User: The target is the 50S ribosomal protein L7ae-like protein from Eubacteriaceae, and the binder is a nanobody, numbered sequentially.

Target sequence: MLKSFDANTIVVGTRQTVKMIKKDKVSRVYIAKDCDEPIQQRIANLCEEHGIEIEQVDTMEELGEAAGIERKTAAVAKLK

Starting nanobody: QVQLVESGGGVVQAGGSLRLSCAASGSNFSLDRMAWYRQAPGNVRRLVAAIEVGDGATNYEDSVRGRFTISRDNAENTVSLQMNSLKPEDTAIYYCNVLYRDLEDPVELSSWGQGTQVTVSS

Co-folded model of the target and the binder:
């Protein structure tokens, strides 16, 4: 079971994750195994390009819950 | 839900060119990335080229770099793939893919086109 994040240390969703990766503000990315493959591939390619470690989480539901939101999310980025 | 309409496939001689086009339509969505994938017979579908909506950054499969160009028209939510110097190994079904978010229920989604055949004869 993924433990809850401190809300002040993360951004939620693929759009915000990509934005913060490009700003060099991300230390780690969490991606849900059950999101669509093109979503996983987009995030994985960016993380490889920027040298960011990826951790996989079983479901978008679990990741959303850990991020403290009332919806599924494919990705969460831990900020530096 | 985003719907995709692809066009531009066909049969062409090696060394020739084709331009694929894909238009995204629907209500209450925001695009994040548009891409082309291809699938040759007996193989898995693989990324050919992608373009980020936000900053226009592009990504290409190594085998097409320098020959193919992905571009996007913001006004029409349309992505194109200009394919030059075509080779027989480029023969495949080409699929448009978009990553998007529903504005009413911000779920991160993807959608696929029906595919368009490209055949390059030697």
């Amino acid at each position: 079971m993924l433990k809850s994040f401190d809300a002040n240390t993360i951004v939620v969703g693929t759009r915000q994750t990509v934005k913060m990766i490009k700003k060099d503000k991300v230390s780690r990315v969490y991606i849900a195994k059950d999101c669509d493959e093109p979503i996983q591939q987009r995030i994985a390619n960016l993380c490889e390009e920027h040298g960011i470690e990826i951790e996989q989480v079983d479901t978008m539901e679990e990741l959303g819950e850990a991020a403290g939101i009332e919806r599924k999310t494919a990705a969460v980025a831990k900020l530096k | 839900q985003v719907q995709l309409v692809e066009s531009g496939g066909g049969v062409v001689q090696a060394g020739g060119s084709l331009r694929l086009s894909c238009a995204a339509s629907g209500s209450n969505f925001s695009l994040d990335r548009m891409a082309w994938y291809r699938q040759a017979p007996g193989n898995v579908r693989r990324l050919v080229a992608a373009i980020e909506v936000g900053d226009g950054a592009t990504n290409y499969e190594d085998s097409v770099r320098g020959r193919f160009t992905i571009s996007r028209d913001n006004a029409e939510n349309t992505v194109s793939l200009q394919m030059n110097s075509l080779k027989p190994e480029d023969t495949a079904i080409y699929y448009c893919n978009v990553l998007y978010r529903d504005l009413e229920d911000p779920v991160e989604l993807s959608s696929w086109g029906q595919g368009t055949q490209v055949t390059v004869s030697s």

All structures and binding effects here are computational predictions, with no experimental measurements behind them.

What does L99->I/P106->G do in the nanobody's CDR3?

Advisor: L99 lies against the target's P38, I39 and R42, and P106 against its R71. The pair is predicted to be strongly beneficial, making this the best design so far. I99 keeps the same partners, G106 only grazes R71, and the binder's S110 gains contact with target P38. Isoleucine may fit more snugly, or glycine may let the loop settle, but their effects cannot be separated.

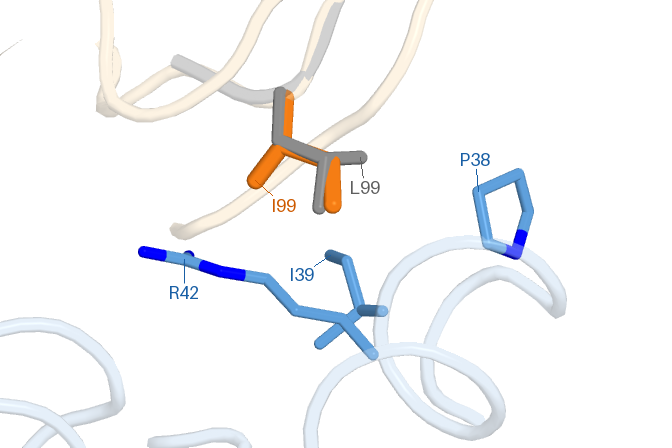
L99->I beside P38, I39 and R42, with the old side chain gray, the new one orange and target residues blue. Dashes in these pictures mark polar contacts in a single prediction; the description keeps to bonds found in a majority of the models.

User: Building on that, what about V107->D/S110->K?

Advisor: In CDR3, V107 rests on target K72, while S110 hydrogen-bonds to target D36 and touches P38. This design is a far poorer predicted binder, with no reliable binding pose. Both new charges look complementary to their neighbors, but lysine may be too long for the serine's place, or aspartate may forfeit useful nonpolar contact.

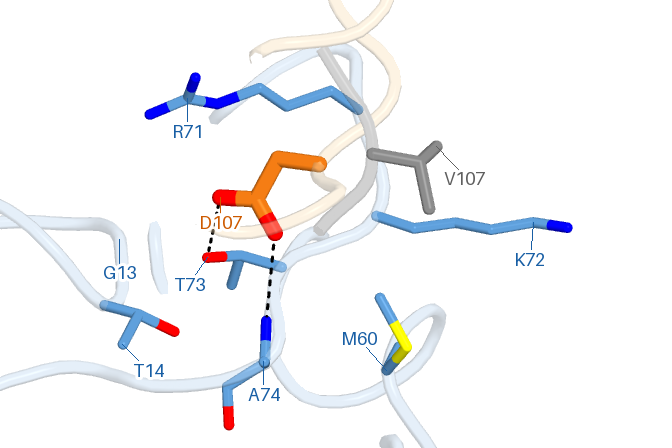
V107->D with nearby target residues, including R71 and K72.

User: And I99->N?

Advisor: I99 sits on the helical patch formed by the target's P38, I39 and R42. The modelled interaction gets much weaker, and the nanobody has no convincing placement. Asparagine is similar in size but polar, so this largely nonpolar patch probably needs a hydrophobic partner.

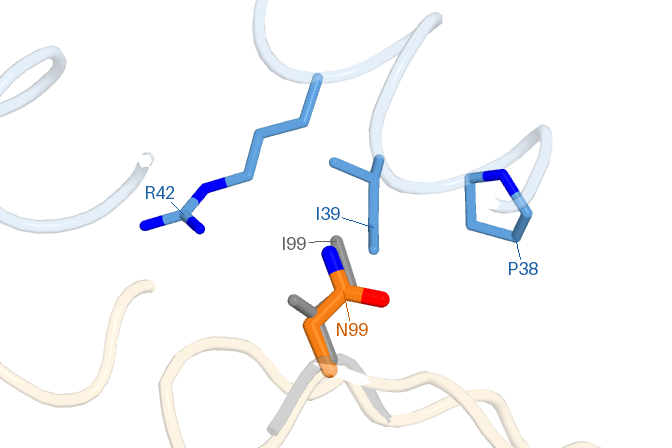
I99->N overlaid on the earlier pose, beside target P38, I39 and R42.

User: How does S110->N fare by itself?

Advisor: S110 hydrogen-bonds to target D36, partly through its backbone, and lies against P38. The swap is computed to be highly unfavorable, leaving the pose uncertain. Asparagine can also form hydrogen bonds, so the likely problem is its extra size or different geometry.

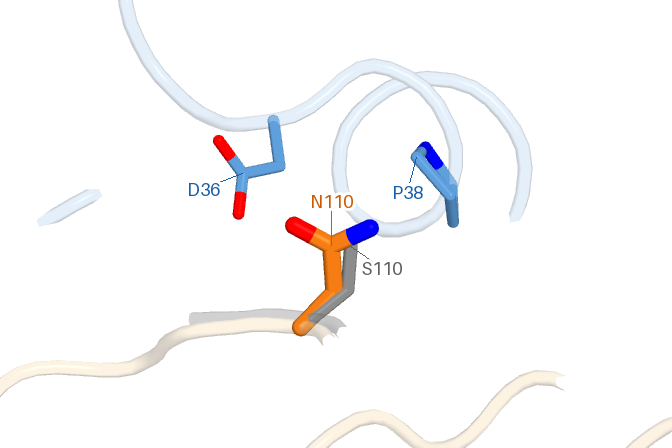
S110->N overlaid on the earlier pose, near target D36 and P38.

User: What happens with S30->K/N97->V?

Advisor: S30 in CDR1 hydrogen-bonds to target R15, and N97 in CDR3 touches target P38. The design is predicted to bind far worse, and no dependable complex emerges. Lysine could be repelled by R15, though losing the asparagine may matter too.

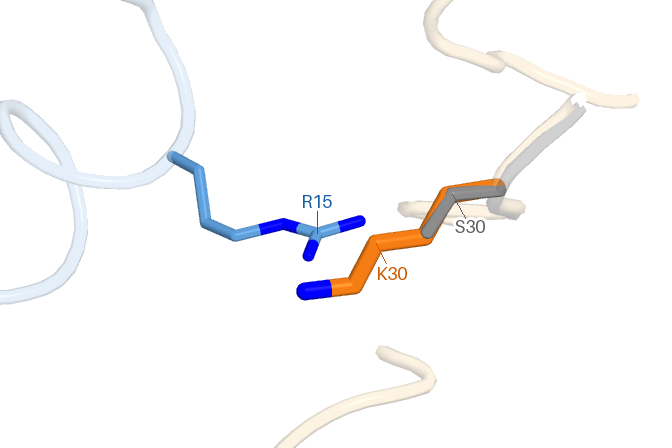
S30->K overlaid on the earlier pose, next to target R15.

User: What about D55->Y in CDR2?

Advisor: D55 forms a salt bridge with target K22. Replacing it is predicted to be strongly deleterious. Y55 merely brushes target K19, and the binder's S110 loses a hydrogen bond to target D36, although its D32 gains a salt bridge with target R42. A neutral ring apparently cannot replace the charge pairing with K22.

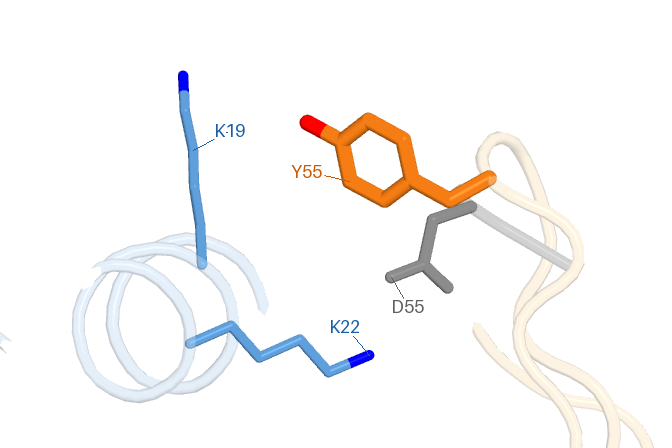
D55->Y near the target's K19 and K22.

User: What does L31->W do?

Advisor: L31 in CDR1 has only glancing contact with target R15. With tryptophan, the design is a poorer predicted binder. W31 makes a backbone hydrogen bond to R15, so the contacts do not explain the decline. The bulky ring might strain its own loop.

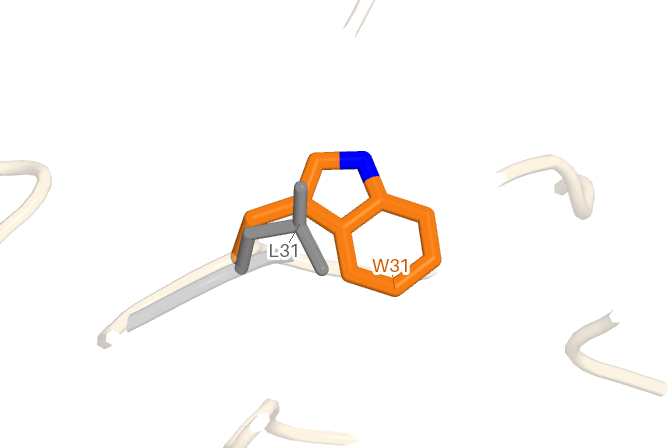
L31->W, with no target residue close enough to be drawn.

User: How about D32->Y/E108->T?

Advisor: D32 in CDR1 makes a salt bridge with target R15. E108 in CDR3 lies against the target's G13, T14 and A74, hydrogen-bonding to the T14 side chain and the backbones of T14 and A74. The modelled interaction gets far weaker, without a trustworthy pose. Removing two acids from opposite a positively charged surface is a plausible cause, though either swap could dominate.

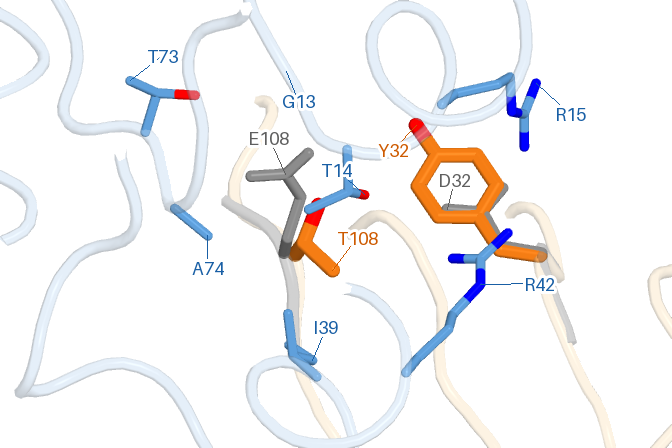
E108->T and D32->Y overlaid on the earlier pose, with target residues including T14, R15 and A74.

User: And I99->D/G106->F?

Advisor: I99 covers the target's P38, I39 and R42, while G106 hardly reaches its R71. The combination is computed to be very unfavorable, and its placement is unresolved. As with asparagine earlier, a polar group at 99 probably suits this patch badly. The phenylalanine's contribution is unknown.

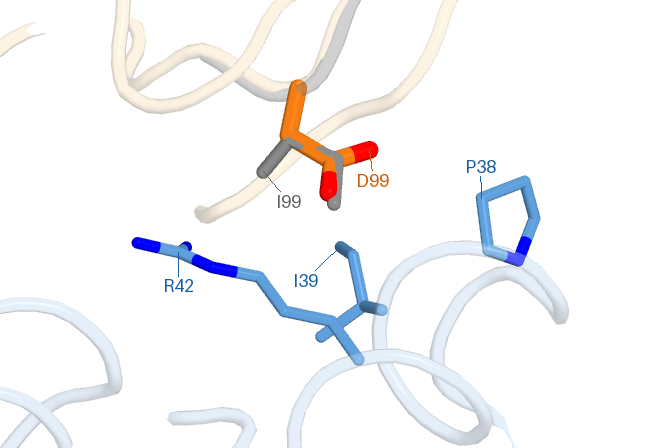
I99->D overlaid on the earlier pose, facing target P38, I39 and R42.

User: What comes of L31->I?

Advisor: L31 just skims target R15. This swap is predicted to be neutral and is not carried forward. I31 touches R15 just as lightly, which suggests that the position accepts a similar aliphatic side chain more readily than tryptophan.

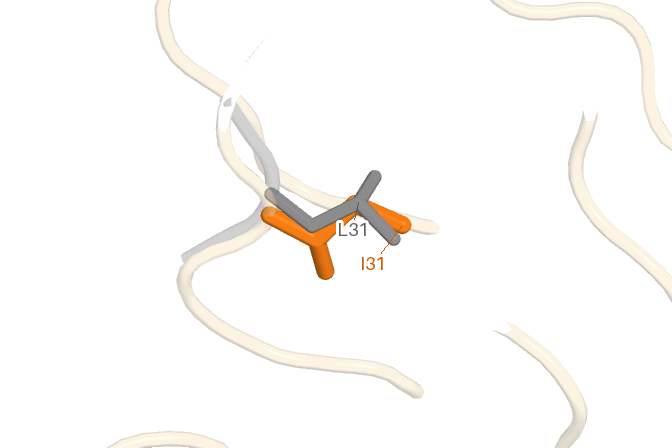
L31->I, with no target residue within drawing range.

User: What about N97->R?

Advisor: N97 sits against target P38. The design is predicted to bind much worse and finds no credible pose. Although the target's acidic D36 and E37 are nearby, arginine is probably too long for a site so close to the proline.

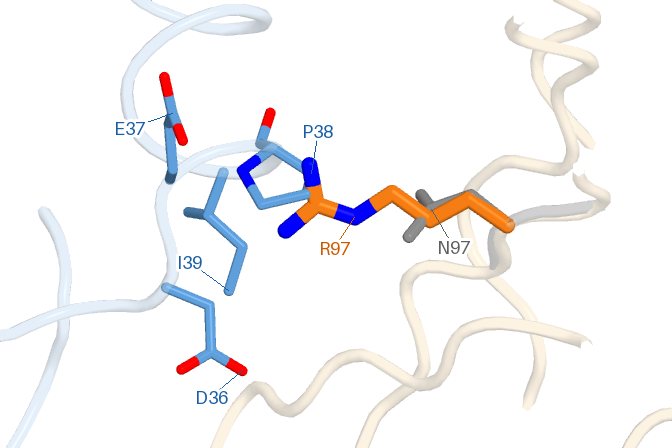
N97->R overlaid on the earlier pose, near target D36, E37, P38 and I39.

User: How does L31->Q/E108->Y turn out?

Advisor: L31 is barely in contact with target R15, whereas E108 hydrogen-bonds to the target's T14 and A74. Together the swaps are predicted to be highly deleterious, with no clear binding arrangement. Tyrosine likely cannot reproduce the carboxylate's hydrogen bonds, but glutamine at 31 may share the blame.

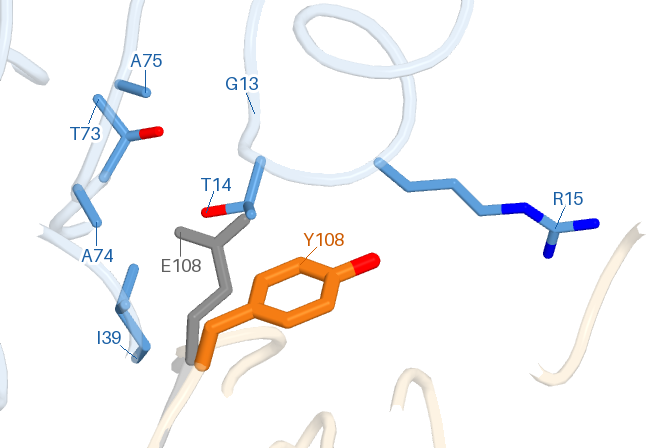
E108->Y among target residues including G13, T14 and A74.

User: What does G54->D do?

Advisor: G54 in CDR2 has no consistent contact with the target. The swap is computed to be favorable, and this becomes the best design so far. D54 forms a salt bridge with target R15, and the binder's D32 gains one with target R42. The added acid probably helps by complementing this basic face without displacing an existing contact.

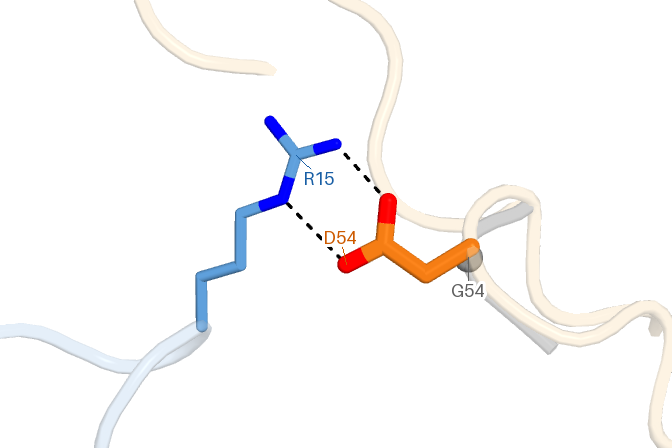
G54->D beside the target's R15.

User: With that kept, what about S30->H/R33->H in CDR1?

Advisor: S30 hydrogen-bonds to target R15, and R33 lies along target R42. The result is a much poorer predicted binder. H33 still touches R42, but H30 has no lasting target contact. The binder's D32 also loses its packing against R15 and its salt bridge with R42, suggesting that one or both histidines unsettle the loop.

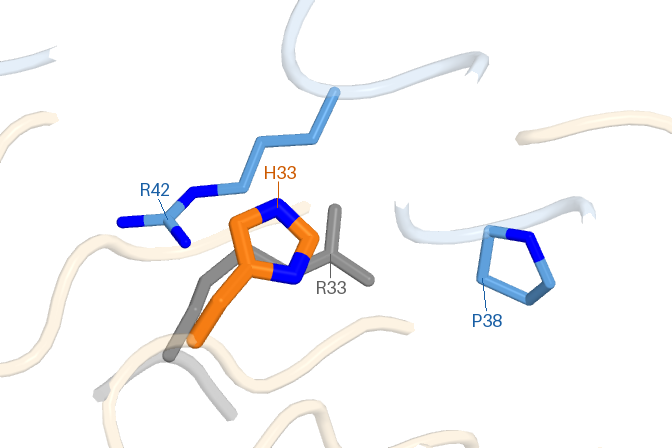
R33->H near the target's P38 and R42.

User: And D54->Q/I99->W?

Advisor: D54 pairs with target R15, and I99 nestles against the target's P38, I39 and R42. The modelled interaction gets much weaker, and the binding geometry is in doubt. Glutamine removes the charge that just helped, while tryptophan, though hydrophobic, may overfill the patch. Either could account for the result.

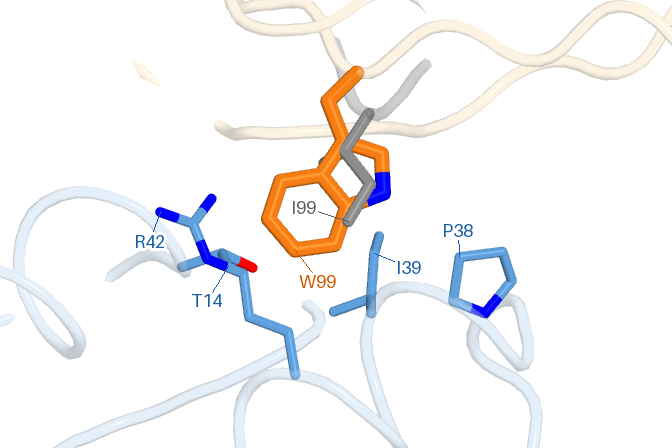
I99->W with the target's T14, P38, I39 and R42.

User: What is the effect of E52->P?

Advisor: E52 in CDR2 forms a salt bridge with target R42. The design is predicted to bind far worse. P52 scarcely reaches R42, and hydrogen bonds disappear between binder S30 and target R15 and between binder S110 and target D36. Proline removes the charge and may also distort the backbone, which could explain those distant losses.

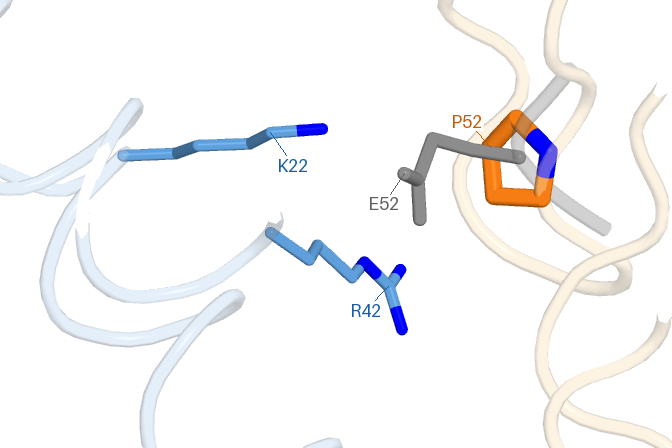
E52->P with the target's K22 and R42.

User: How about A57->D?

Advisor: A57 in CDR2 only brushes target K22. This swap is predicted to be beneficial, so it joins the best design so far. D57 makes a salt bridge with K22, and the binder's D32 gains a hydrogen bond to target T14. The likely benefit is that a marginal contact becomes a charge pair.

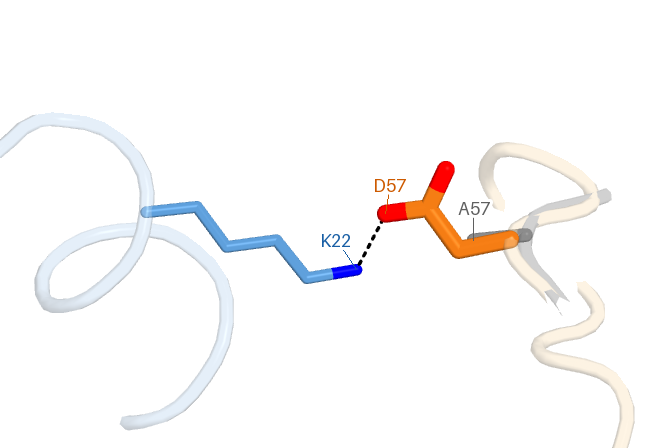
A57->D next to the target's K22.

User: From there, what does E108->D/L109->K do?

Advisor: In CDR3, E108 touches the target's G13, T14 and A74, hydrogen-bonding to the latter two, while L109 grazes its D36 and I39. The modelled interaction gets stronger, and both swaps stay in the best design so far. D108 keeps the T14 hydrogen bonds but gives up G13 and A74, and K109 remains peripheral. Hydrogen bonds from binder D32 to target T14 and from binder S110 to target D36 are also lost, though the backbone bond from S110 survives. The contacts do not explain the gain, and neither swap can be credited alone.

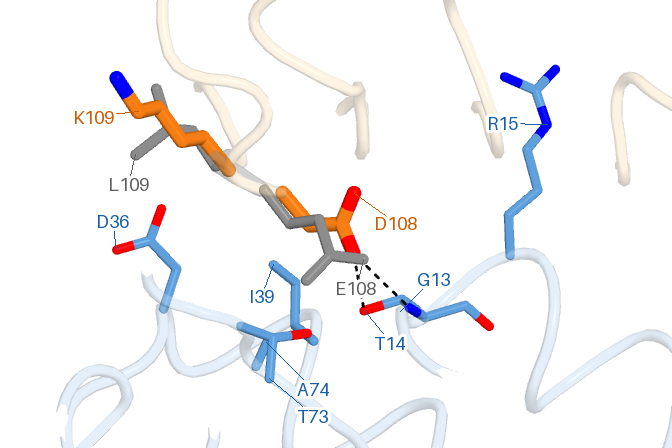
E108->D and L109->K with target residues including T14, D36, I39 and A74.

User: What happens with L31->S/S110->Y?

Advisor: L31 now makes a backbone hydrogen bond to target R15. S110 makes one to target D36 and touches P38. The pair is computed to be strongly unfavorable, with no well-defined pose. Tyrosine probably crowds position 110, consistent with the asparagine and lysine designs, although the serine at 31 may contribute.

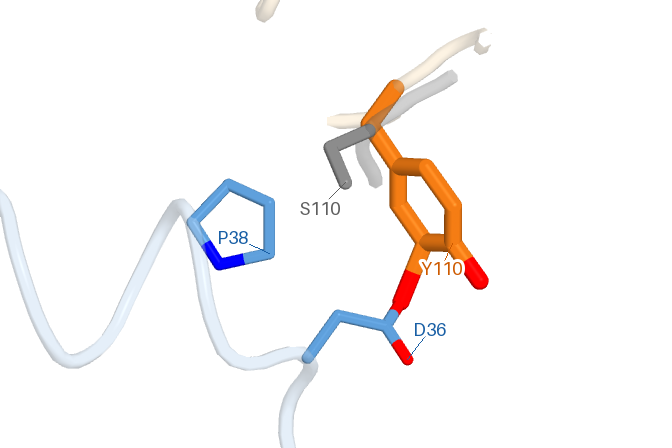
S110->Y beside the target's D36 and P38.

User: Which design is best overall?

Advisor: It is the one carrying G54->D/A57->D/L99->I/P106->G/E108->D/L109->K. It is predicted to bind far better than the starting nanobody, and its interface is modelled with confidence.

Final sequence: QVQLVESGGGVVQAGGSLRLSCAASGSNFSLDRMAWYRQAPGNVRRLVAAIEVDDGDTNYEDSVRGRFTISRDNAENTVSLQMNSLKPEDTAIYYCNVIYRDLEDGVDKSSWGQGTQVTVSS

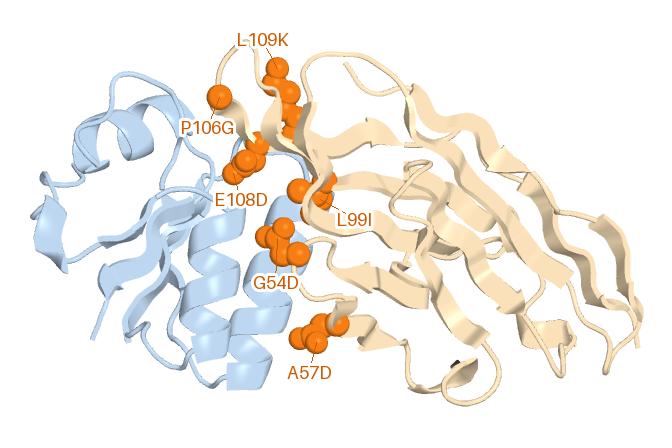
The whole final complex, with the target pale blue, the binder pale orange and side chains that differ from the start as orange spheres.

User: What does this target want from a binder?

Advisor: The predictions favor acidic side chains in CDR1 and CDR2, facing the target's basic helical residues. Binder D32 and D54 pair with target R15, D32 and E52 with R42, and D55 and D57 with K22. Positions 54 and 57, which originally contribute little contact, each benefit from an aspartate. A serine at binder position 30 adds a hydrogen bond to R15.

Around the target's P38 and I39, the predictions favor a close fit: a medium-sized aliphatic residue such as isoleucine at binder position 99, with compact N97 and S110 nearby. Framework W112 also rests on P38, and framework Y37 hydrogen-bonds to target Q41, though neither is varied here. Binder V107 lies against target K72, and an acid at 108 hydrogen-bonds to target T14. G106 and K109 belong to favorable pairs, but their individual value is unknown.

The predictions argue against a polar residue at 99, larger side chains at 97 or 110, tryptophan at 31, and giving up the salt bridges at 52 or 55. A nearby opposite charge does not appear to be enough when the new side chain has too little room.